Nanobody substitutions against a RimJ/RimL family acetyltransferase

This site asked a binder to solve two chemical problems at once. An exposed strand edge offered backbone groups for hydrogen bonding, while the neighbouring helices presented aromatic and aliphatic side chains bordered by charges. The target was a RimJ/RimL family protein N-acetyltransferase from Bacteroidota, and the binder was a nanobody. All structures, and whether each change raised or lowered binding, were computed and never checked by experiment.

Target sequence: MDLTKEIVLESSRVKLSPMKEEHLDDLLPIALKYPDLLQFSPSPFGTKPALEEYIAVALKERDTGRRYPFVILDKVSGKIAGSSSFGNISLKDKRLDIGWTWLAREVQGTGLNRHCKFLMLSYAFETLEMEKVEFRIDSRNSRSRRAVEKIGGVQEAELRSHTVMTDGYRRNTVIYGILREEWPGIKKNIFHSGNLQ

Starting nanobody: EVQLVESGGGLVQPGGSLRLSCAASGFTVSSYIMSWVRQAPGKGLEWIGEIITENIIFYNPSLKSLVTISRDNSKNTLYLQMNSLRAEDTATYYCTALKSPIVIGGSSPQYWGQGTTVTVSS

Computed backbone of the complex, before any changes:
Amino acid sequence: MDLTKEIVLESSRVKLSPMKEEHLDDLLPIALKYPDLLQFSPSPFGTKPALEEYIAVALKERDTGRRYPFVILDKVSGKIAGSSSFGNISLKDKRLDIGWTWLAREVQGTGLNRHCKFLMLSYAFETLEMEKVEFRIDSRNSRSRRAVEKIGGVQEAELRSHTVMTDGYRRNTVIYGILREEWPGIKKNIFHSGNLQ
Amino acid sequence: EVQLVESGGGLVQPGGSLRLSCAASGFTVSSYIMSWVRQAPGKGLEWIGEIITENIIFYNPSLKSLVTISRDNSKNTLYLQMNSLRAEDTATYYCTALKSPIVIGGSSPQYWGQGTTVTVSS
């Protein structure tokens, strides 16, 4: 398994490509228009200097193999719509998380995020052969918690006073997990033909 | 050579139904991510949905109650069934094909048909 390579995850609707410094120009309009997209994340966001730091940190963490940040292209509009990452990557323990997901509000509720999750989970379990995918969510972020539960995430912990947010608040972090043996059922039953089937 | 040919468009009354076909050659439809996209006059592209391996289908949530995507591997053909058609469904409908969901060091080419036009009278 080689995370140094340029990984592209693609469907007919969406393309996830490795984040690069030049993506600042594509991501900045989103961060300026919707500065609250990462309100439940400990990452700086919402100004040009904050986004520059966000990208620099993400790229440095990729260089160490702990994170793999993607930019998300909406192939219908031809525009970069946001970002998501693999994080806390442990090749030894065959575990990673999916996080740092943010999308322009124009594409929320359009099925784009569901597509991104499908591609990322498929890659993690089927190509990287991970044993576990985790999600780390601010306990106050009820929308994200419900979304992970709907795709079969199992709550495993709530870590009290776990992370200092950018405003100084100490969040509780809820941990959800999906196991490799659960993925075939999730793929077939949750992602098959949407709500109708 | 990869080719996609849409057919089945035409004039239909509001409330009507229509099935579009996309005949594929140069590849096997079951081996590709097959999708439908439409473009109303003077508007941008609107993604309708896709079918991938194991009959996993993604739909645009705003359209999923109105459309059904299917394929017939023996005829190498993709279908779009549309029901309860309205004036806003007037568009050119395109079939697309994408070979692989995962590409290392590049991007998979996406092939397009010429489109078929659906007009819903109102």

Numbering runs sequentially along each chain, with no antibody scheme. In the starting model, the binder's CDR3 paired with the target's backbone from Glu6 to Glu10, while CDR2 lay against target His115, Phe118 and Lys187. Each mutant was built on and compared with the running best, initially this starting design.

The first mutant was Glu54→Gly/Val103→Thr. Binder Glu54, in CDR2, had formed a salt bridge with target Lys187, and Val103, in CDR3, had paired backbones with target Val8. The substitutions were expected to hurt binding badly. No reliable complex emerged, so the loss of the salt bridge was only a plausible contributor.

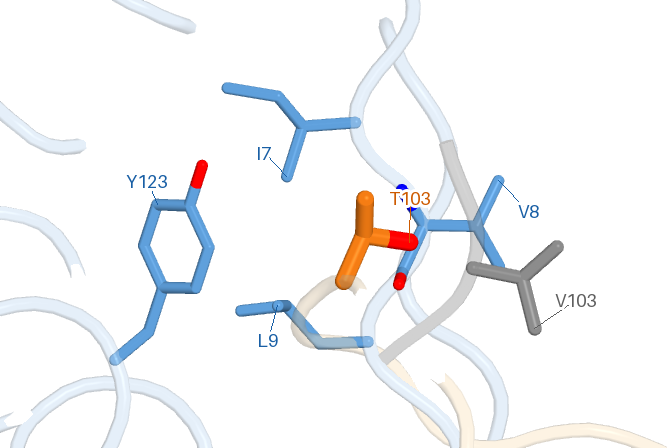
Val103→Thr is overlaid on the earlier pose, with the old side chain gray, the new one orange, and target Ile7, Val8, Leu9 and Tyr123 blue. Here and below, any dashes link polar atoms that lie close in one sampled model; a bond that most other predictions lack is treated as absent in the text.

In Ile33→Val/Ser107→Gly, the CDR1 isoleucine had only grazed target Glu10, Ser11 and Ser12, and the CDR3 serine had hydrogen-bonded to target Lys15. This pair was expected to hurt greatly, and the nanobody could not be placed with confidence. Glycine removed a hydroxyl and may have loosened CDR3, though its share could not be separated from the valine's.

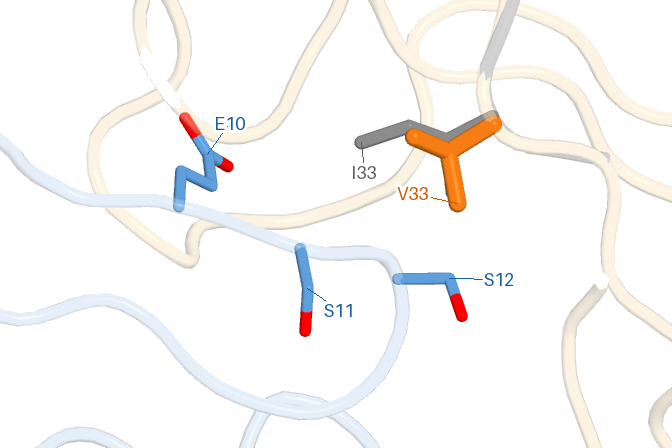
Ile33→Val is laid onto the earlier pose beside target Glu10, Ser11 and Ser12.

Asn55→Arg/Gly105→Ala changed residues that had bonded through their backbones, CDR2 Asn55 to target His192 and CDR3 Gly105 to target Glu6. It was expected to hurt severely and gave no dependable pose. Both new residues could in principle make the same bonds, so the contacts did not explain the result.

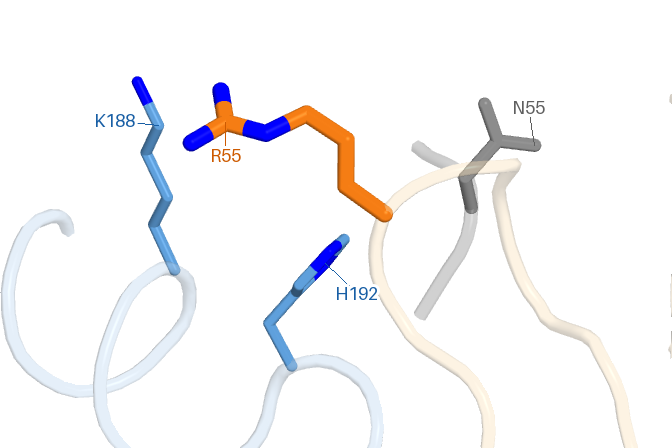
Asn55→Arg is superimposed on the earlier pose near target Lys188 and His192.

Ile52→Phe/Glu54→Asp lay within CDR2, where Ile52 had rested on target Phe118 and Glu54 had paired with target Lys187. The combination was expected to help greatly and became the running best. Phe52 reached target Ser11 and Leu119 as well as Phe118, and Asp54 kept the salt bridge. Binder Glu50 and Ile56 gained packing against target Ser12 and His192, respectively, while binder Ile102 lost target Leu9. The ring probably filled the space beside the helix more fully, although the shorter acid may also have contributed.

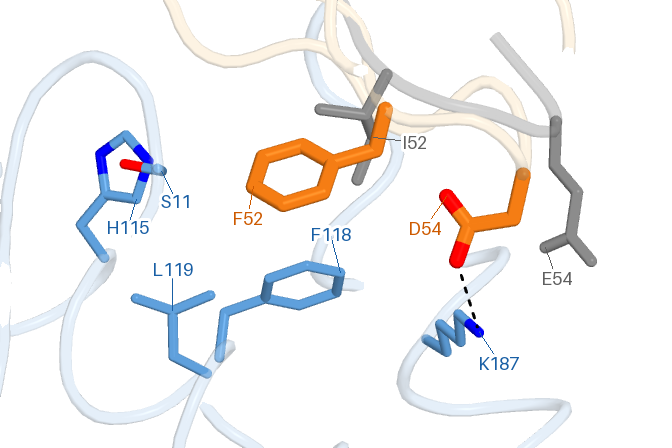
Ile52→Phe and Glu54→Asp are shown with target Ser11, His115, Phe118, Leu119 and Lys187.

On that background came Pro101→Ile/Ser107→Asp, in CDR3. Pro101 had shared a backbone hydrogen bond with target Glu10, and Ser107 had bonded to target Lys15. The mutant was expected to hurt badly, with no trustworthy arrangement of the chains. A β-branched residue may have fitted poorly at 101, or the added charge may have disturbed the loop despite the nearby lysine.

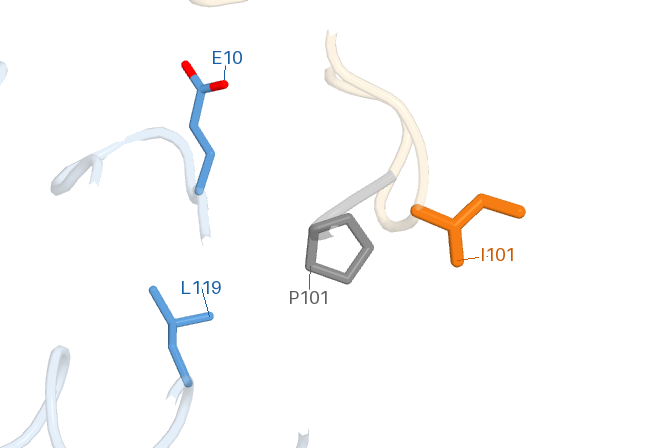
Pro101→Ile is overlaid on the earlier pose next to target Glu10 and Leu119.

Ser100→Lys/Pro101→Met replaced the same backbone-bonded proline and its CDR3 neighbour, which had just brushed target Glu10. These substitutions were expected to help, and both were carried forward with Phe52 and Asp54. Met101 kept the backbone bond and reached target Leu119, which binder Phe52 gave up, while binder Ile102 regained target Leu9. Lys100 still scarcely met target Glu10. A flexible, nonpolar methionine settling against the helix seemed the likelier reason, but neither substitution was tested alone.

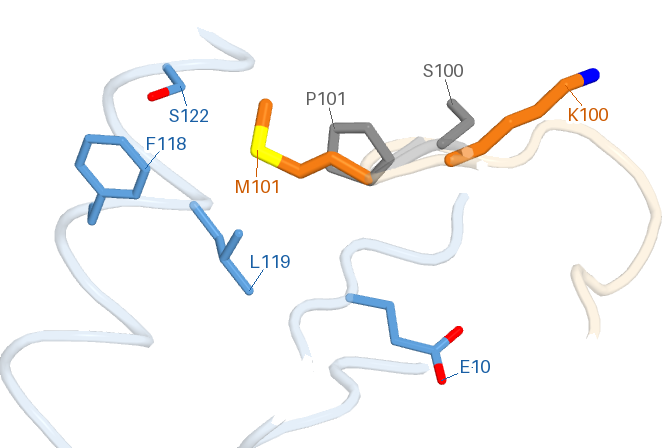
Pro101→Met and Ser100→Lys appear with target Glu10, Phe118, Leu119 and Ser122.

In Asp54→Ser/Val103→Trp, the aspartate had bridged to target Lys187 while sitting near the like-charged target Glu126, and the valine had paired with target Val8. The changes were expected to hurt greatly, and no convincing complex formed. Any relief from repulsion was presumably outweighed by losing the salt bridge, by crowding the strand with an indole, or by both.

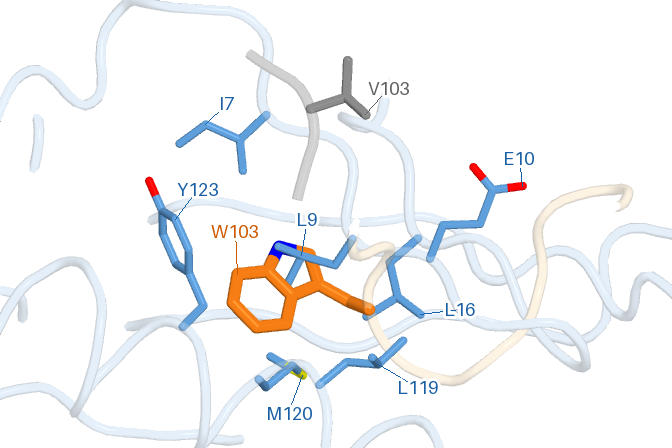
Val103→Trp is laid onto the earlier pose among target Ile7, Leu9, Leu119, Met120 and Tyr123.

Phe52→His/Ile104→Thr altered the CDR2 ring that had touched target Ser11 and Phe118 and the CDR3 side chain that had lain against target Lys5 and Ile7. This was expected to hurt severely. His52 retained only Phe118, Thr104 merely skimmed target Glu6, and binder Met101 lost its backbone bond to target Glu10. Some new CDR2 contacts appeared, but making both nonpolar residues smaller and more polar probably cost too much buried surface.

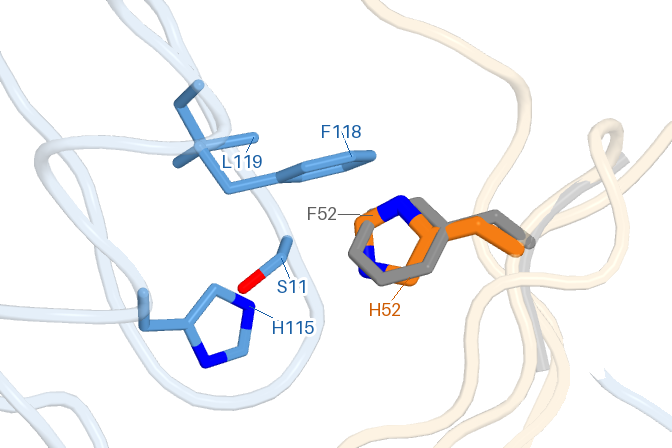
Phe52→His is shown against target Ser11, His115, Phe118 and Leu119.

Next was Phe58→Val/Val103→Thr. In CDR2, Phe58 had nestled among target Arg114, His115, Phe118 and Phe191, while Val103 had bonded to the backbone of target Val8. The pair was expected to hurt, though more moderately. Val58 reached only His115, and binder Ile57 lost a backbone hydrogen bond to target His192. Thr103 preserved the strand pairing, which pointed to the missing ring as the likelier cause and suggested that threonine alone had not dislodged the first mutant.

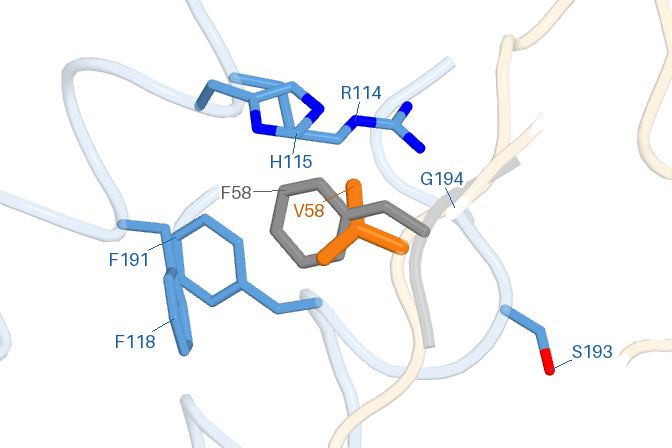
Phe58→Val is drawn with target Arg114, His115, Phe118 and Phe191.

Phe52→Trp/Ile56→His changed CDR2 residues that had shared target Phe118, with Phe52 also touching target Ser11 and Ile56 touching target Lys187 and His192. It was expected to hurt badly and left the binding mode uncertain. Tryptophan may have exceeded the available room, and histidine may have been too polar for the isoleucine's place.

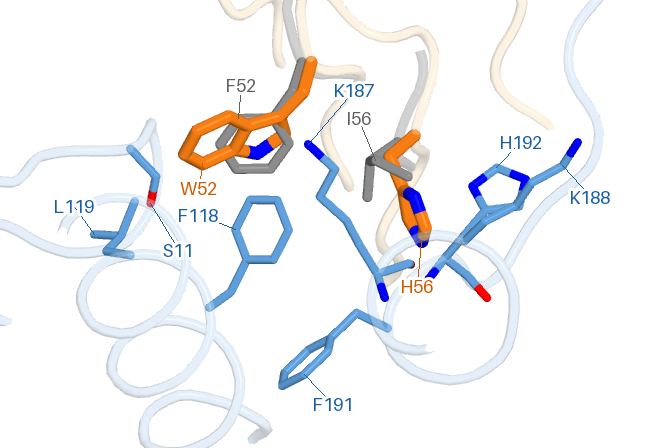
Phe52→Trp and Ile56→His are overlaid on the earlier pose near target Ser11, Phe118, Lys187, Phe191 and His192.

In Ile51→Gly/Leu98→Ala, the CDR2 isoleucine had made no persistent target contact, whereas the CDR3 leucine had leaned on target Glu10 and Ser11. Trimming both was expected to hurt greatly, and no reliable pose resulted. Alanine probably fell short of the target, while glycine may have weakened the nanobody's own structure beneath CDR2.

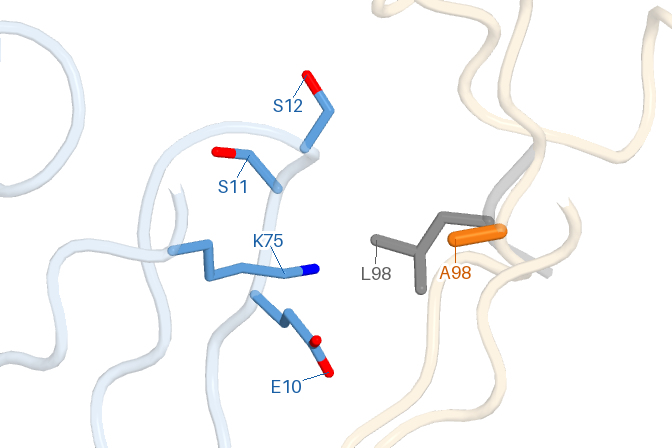
Leu98→Ala is superimposed on the earlier pose beside target Glu10, Ser11, Ser12 and Lys75.

Glu50→Asn/Val103→Arg followed. Glu50, in CDR2, had hydrogen-bonded to target Ser11, Ser12 and His115, including the backbone of Ser12, and Val103 had paired with target Val8. The mutant was expected to hurt severely and could not be confidently positioned. A shorter, neutral amide was unlikely to reproduce the carboxylate's network, and arginine brought bulk and charge to a largely nonpolar stretch of strand.

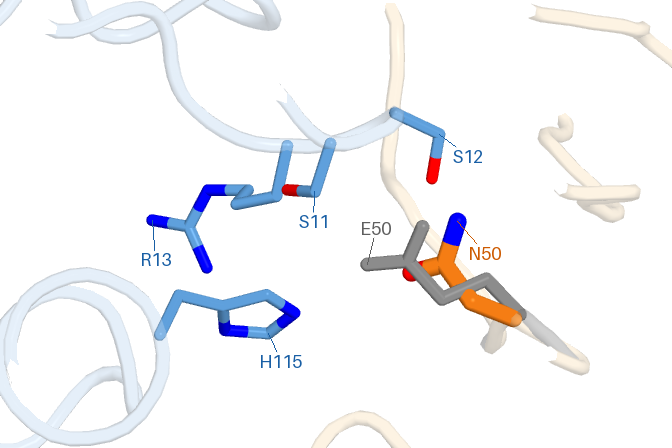
Glu50→Asn is laid onto the earlier pose with target Ser11, Ser12, Arg13 and His115.

Phe58→Tyr/Ile104→Val involved the ring held by target Arg114, His115, Phe118 and Phe191 and the isoleucine resting on target Lys5 and Ile7. The substitutions were expected to hurt badly, and no credible complex was obtained. That was a large effect for such conservative changes. The added hydroxyl may have lacked room or a partner, although reduced packing at 104 could not be excluded.

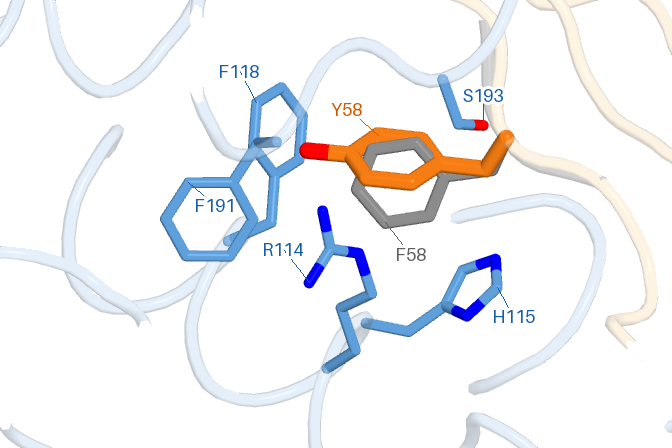
Phe58→Tyr is overlaid on the earlier pose among target Arg114, His115, Phe118, Phe191 and Ser193.

Ile57→Leu/Phe58→Asp changed that same ring on the target's helices together with its CDR2 neighbour. Ile57 had packed against target His192 and Gly194 and used its backbone to bond with target His192 and Ser193. The result was expected to hurt greatly. Asp58 formed a salt bridge with target Arg114, hydrogen-bonded to target His115 and touched target Phe191, but Leu57 only grazed Phe191. The new polar contacts apparently could not repay the loss of ring packing on Phe118 and of the hold on the target's C-terminal loop.

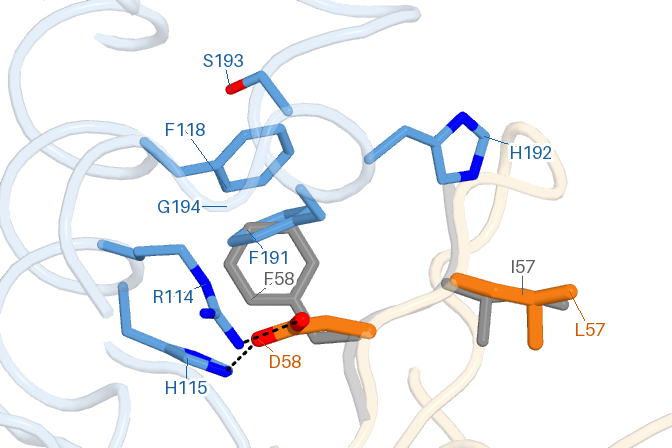
Phe58→Asp and Ile57→Leu are shown with target Arg114, His115, Phe118 and Phe191 through Gly194.

In Gly105→Ser/Gln110→Arg, both in CDR3, the glycine had paired backbones with target Glu6 and the glutamine had hydrogen-bonded to target Lys75. This pair was expected to hurt severely. Ser105 kept the backbone bond, while Arg110 touched target Ser12 and put its positive charge near Lys75. Exchanging a hydrogen bond for repulsion was a likely cost, although binder Ile57 also lost its links to target His192 and Ser193.

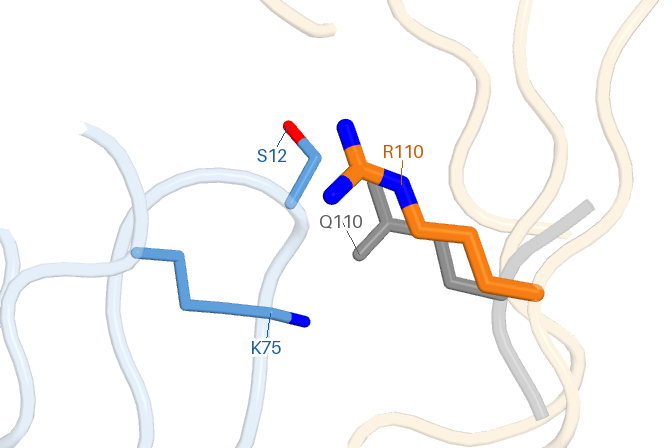
Gln110→Arg appears beside target Ser12 and Lys75.

Ile56→Leu/Ile104→Met replaced the isoleucine touching target Phe118, Lys187 and His192 and the one touching target Lys5 and Ile7. It was expected to hurt badly. Yet Leu56 lost only Lys187, and Met104 kept the same partners. The contacts did not account for so large a drop, though β-branching may have helped to shape the loops.

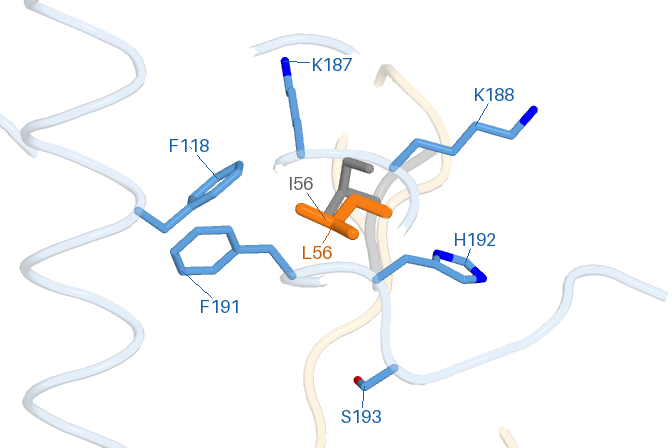
Ile56→Leu is drawn with target Phe118, Lys187, Phe191 and His192.

In Ile56→Val/Ile57→Thr, binder Ile56 had lain against target Phe118, Lys187 and His192, and Ile57 had engaged the target's loop from His192 to Gly194. The substitutions were expected to hurt, clearly but not drastically. Val56 touched target Phe118 and Phe191, while Thr57 made only glancing contact and lacked the backbone bonds. Binder Phe52 and Met101 gained some helix packing, but binder Ile104 lost target Ile7. A looser hold on the C-terminal loop probably contributed.

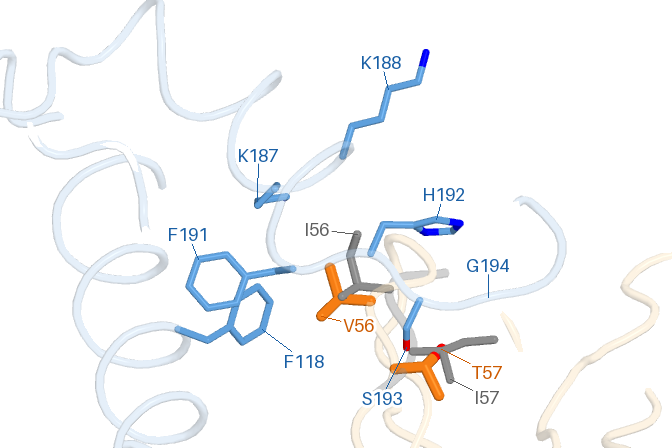
Ile56→Val and Ile57→Thr are shown with target Phe118, Lys187 and Phe191 through Gly194.

The best design overall carried Ile52→Phe/Glu54→Asp/Ser100→Lys/Pro101→Met. It was predicted to bind far better than the starting nanobody, and its interface was modelled with confidence.

Final nanobody: EVQLVESGGGLVQPGGSLRLSCAASGFTVSSYIMSWVRQAPGKGLEWIGEIFTDNIIFYNPSLKSLVTISRDNSKNTLYLQMNSLRAEDTATYYCTALKKMIVIGGSSPQYWGQGTTVTVSS

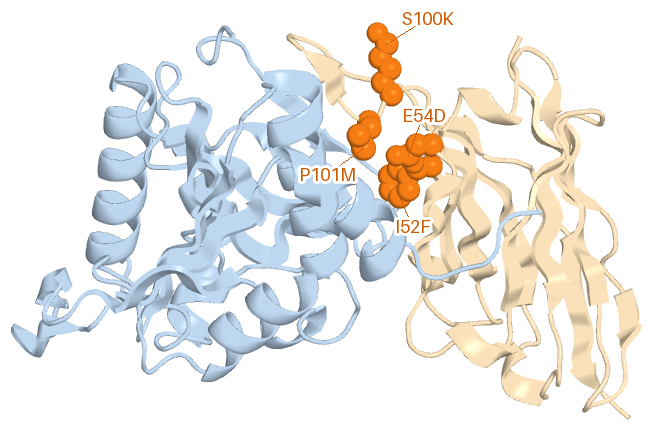
The whole final complex is shown with the target pale blue, the binder pale orange and the side chains that differ from the start as orange spheres.

Because substitutions always came in pairs, preferences at single positions remained inferences. In CDR2, the predictions favored a closely fitted nonpolar surface around target Phe118, with phenylalanine at binder positions 52 and 58 and isoleucine at 56, plus Ile57 along the target's C-terminal loop. They also favored acids on either side, binder Glu50 for target Ser11, Ser12 and His115, and binder Asp54 for target Lys187.

In CDR3, the predictions favored backbone pairing of binder Met101, Val103 and Gly105 with target Glu10, Val8 and Glu6. Support came from the nonpolar side chains of binder Leu98, Met101, Ile102 and Ile104, and from neutral Gln110 facing target Lys75. They argued against resizing the binder's rings at 52 and 58 or making them polar, removing either acid, replacing the contacting isoleucines even conservatively, and placing bulk at 103 or positive charge at 110.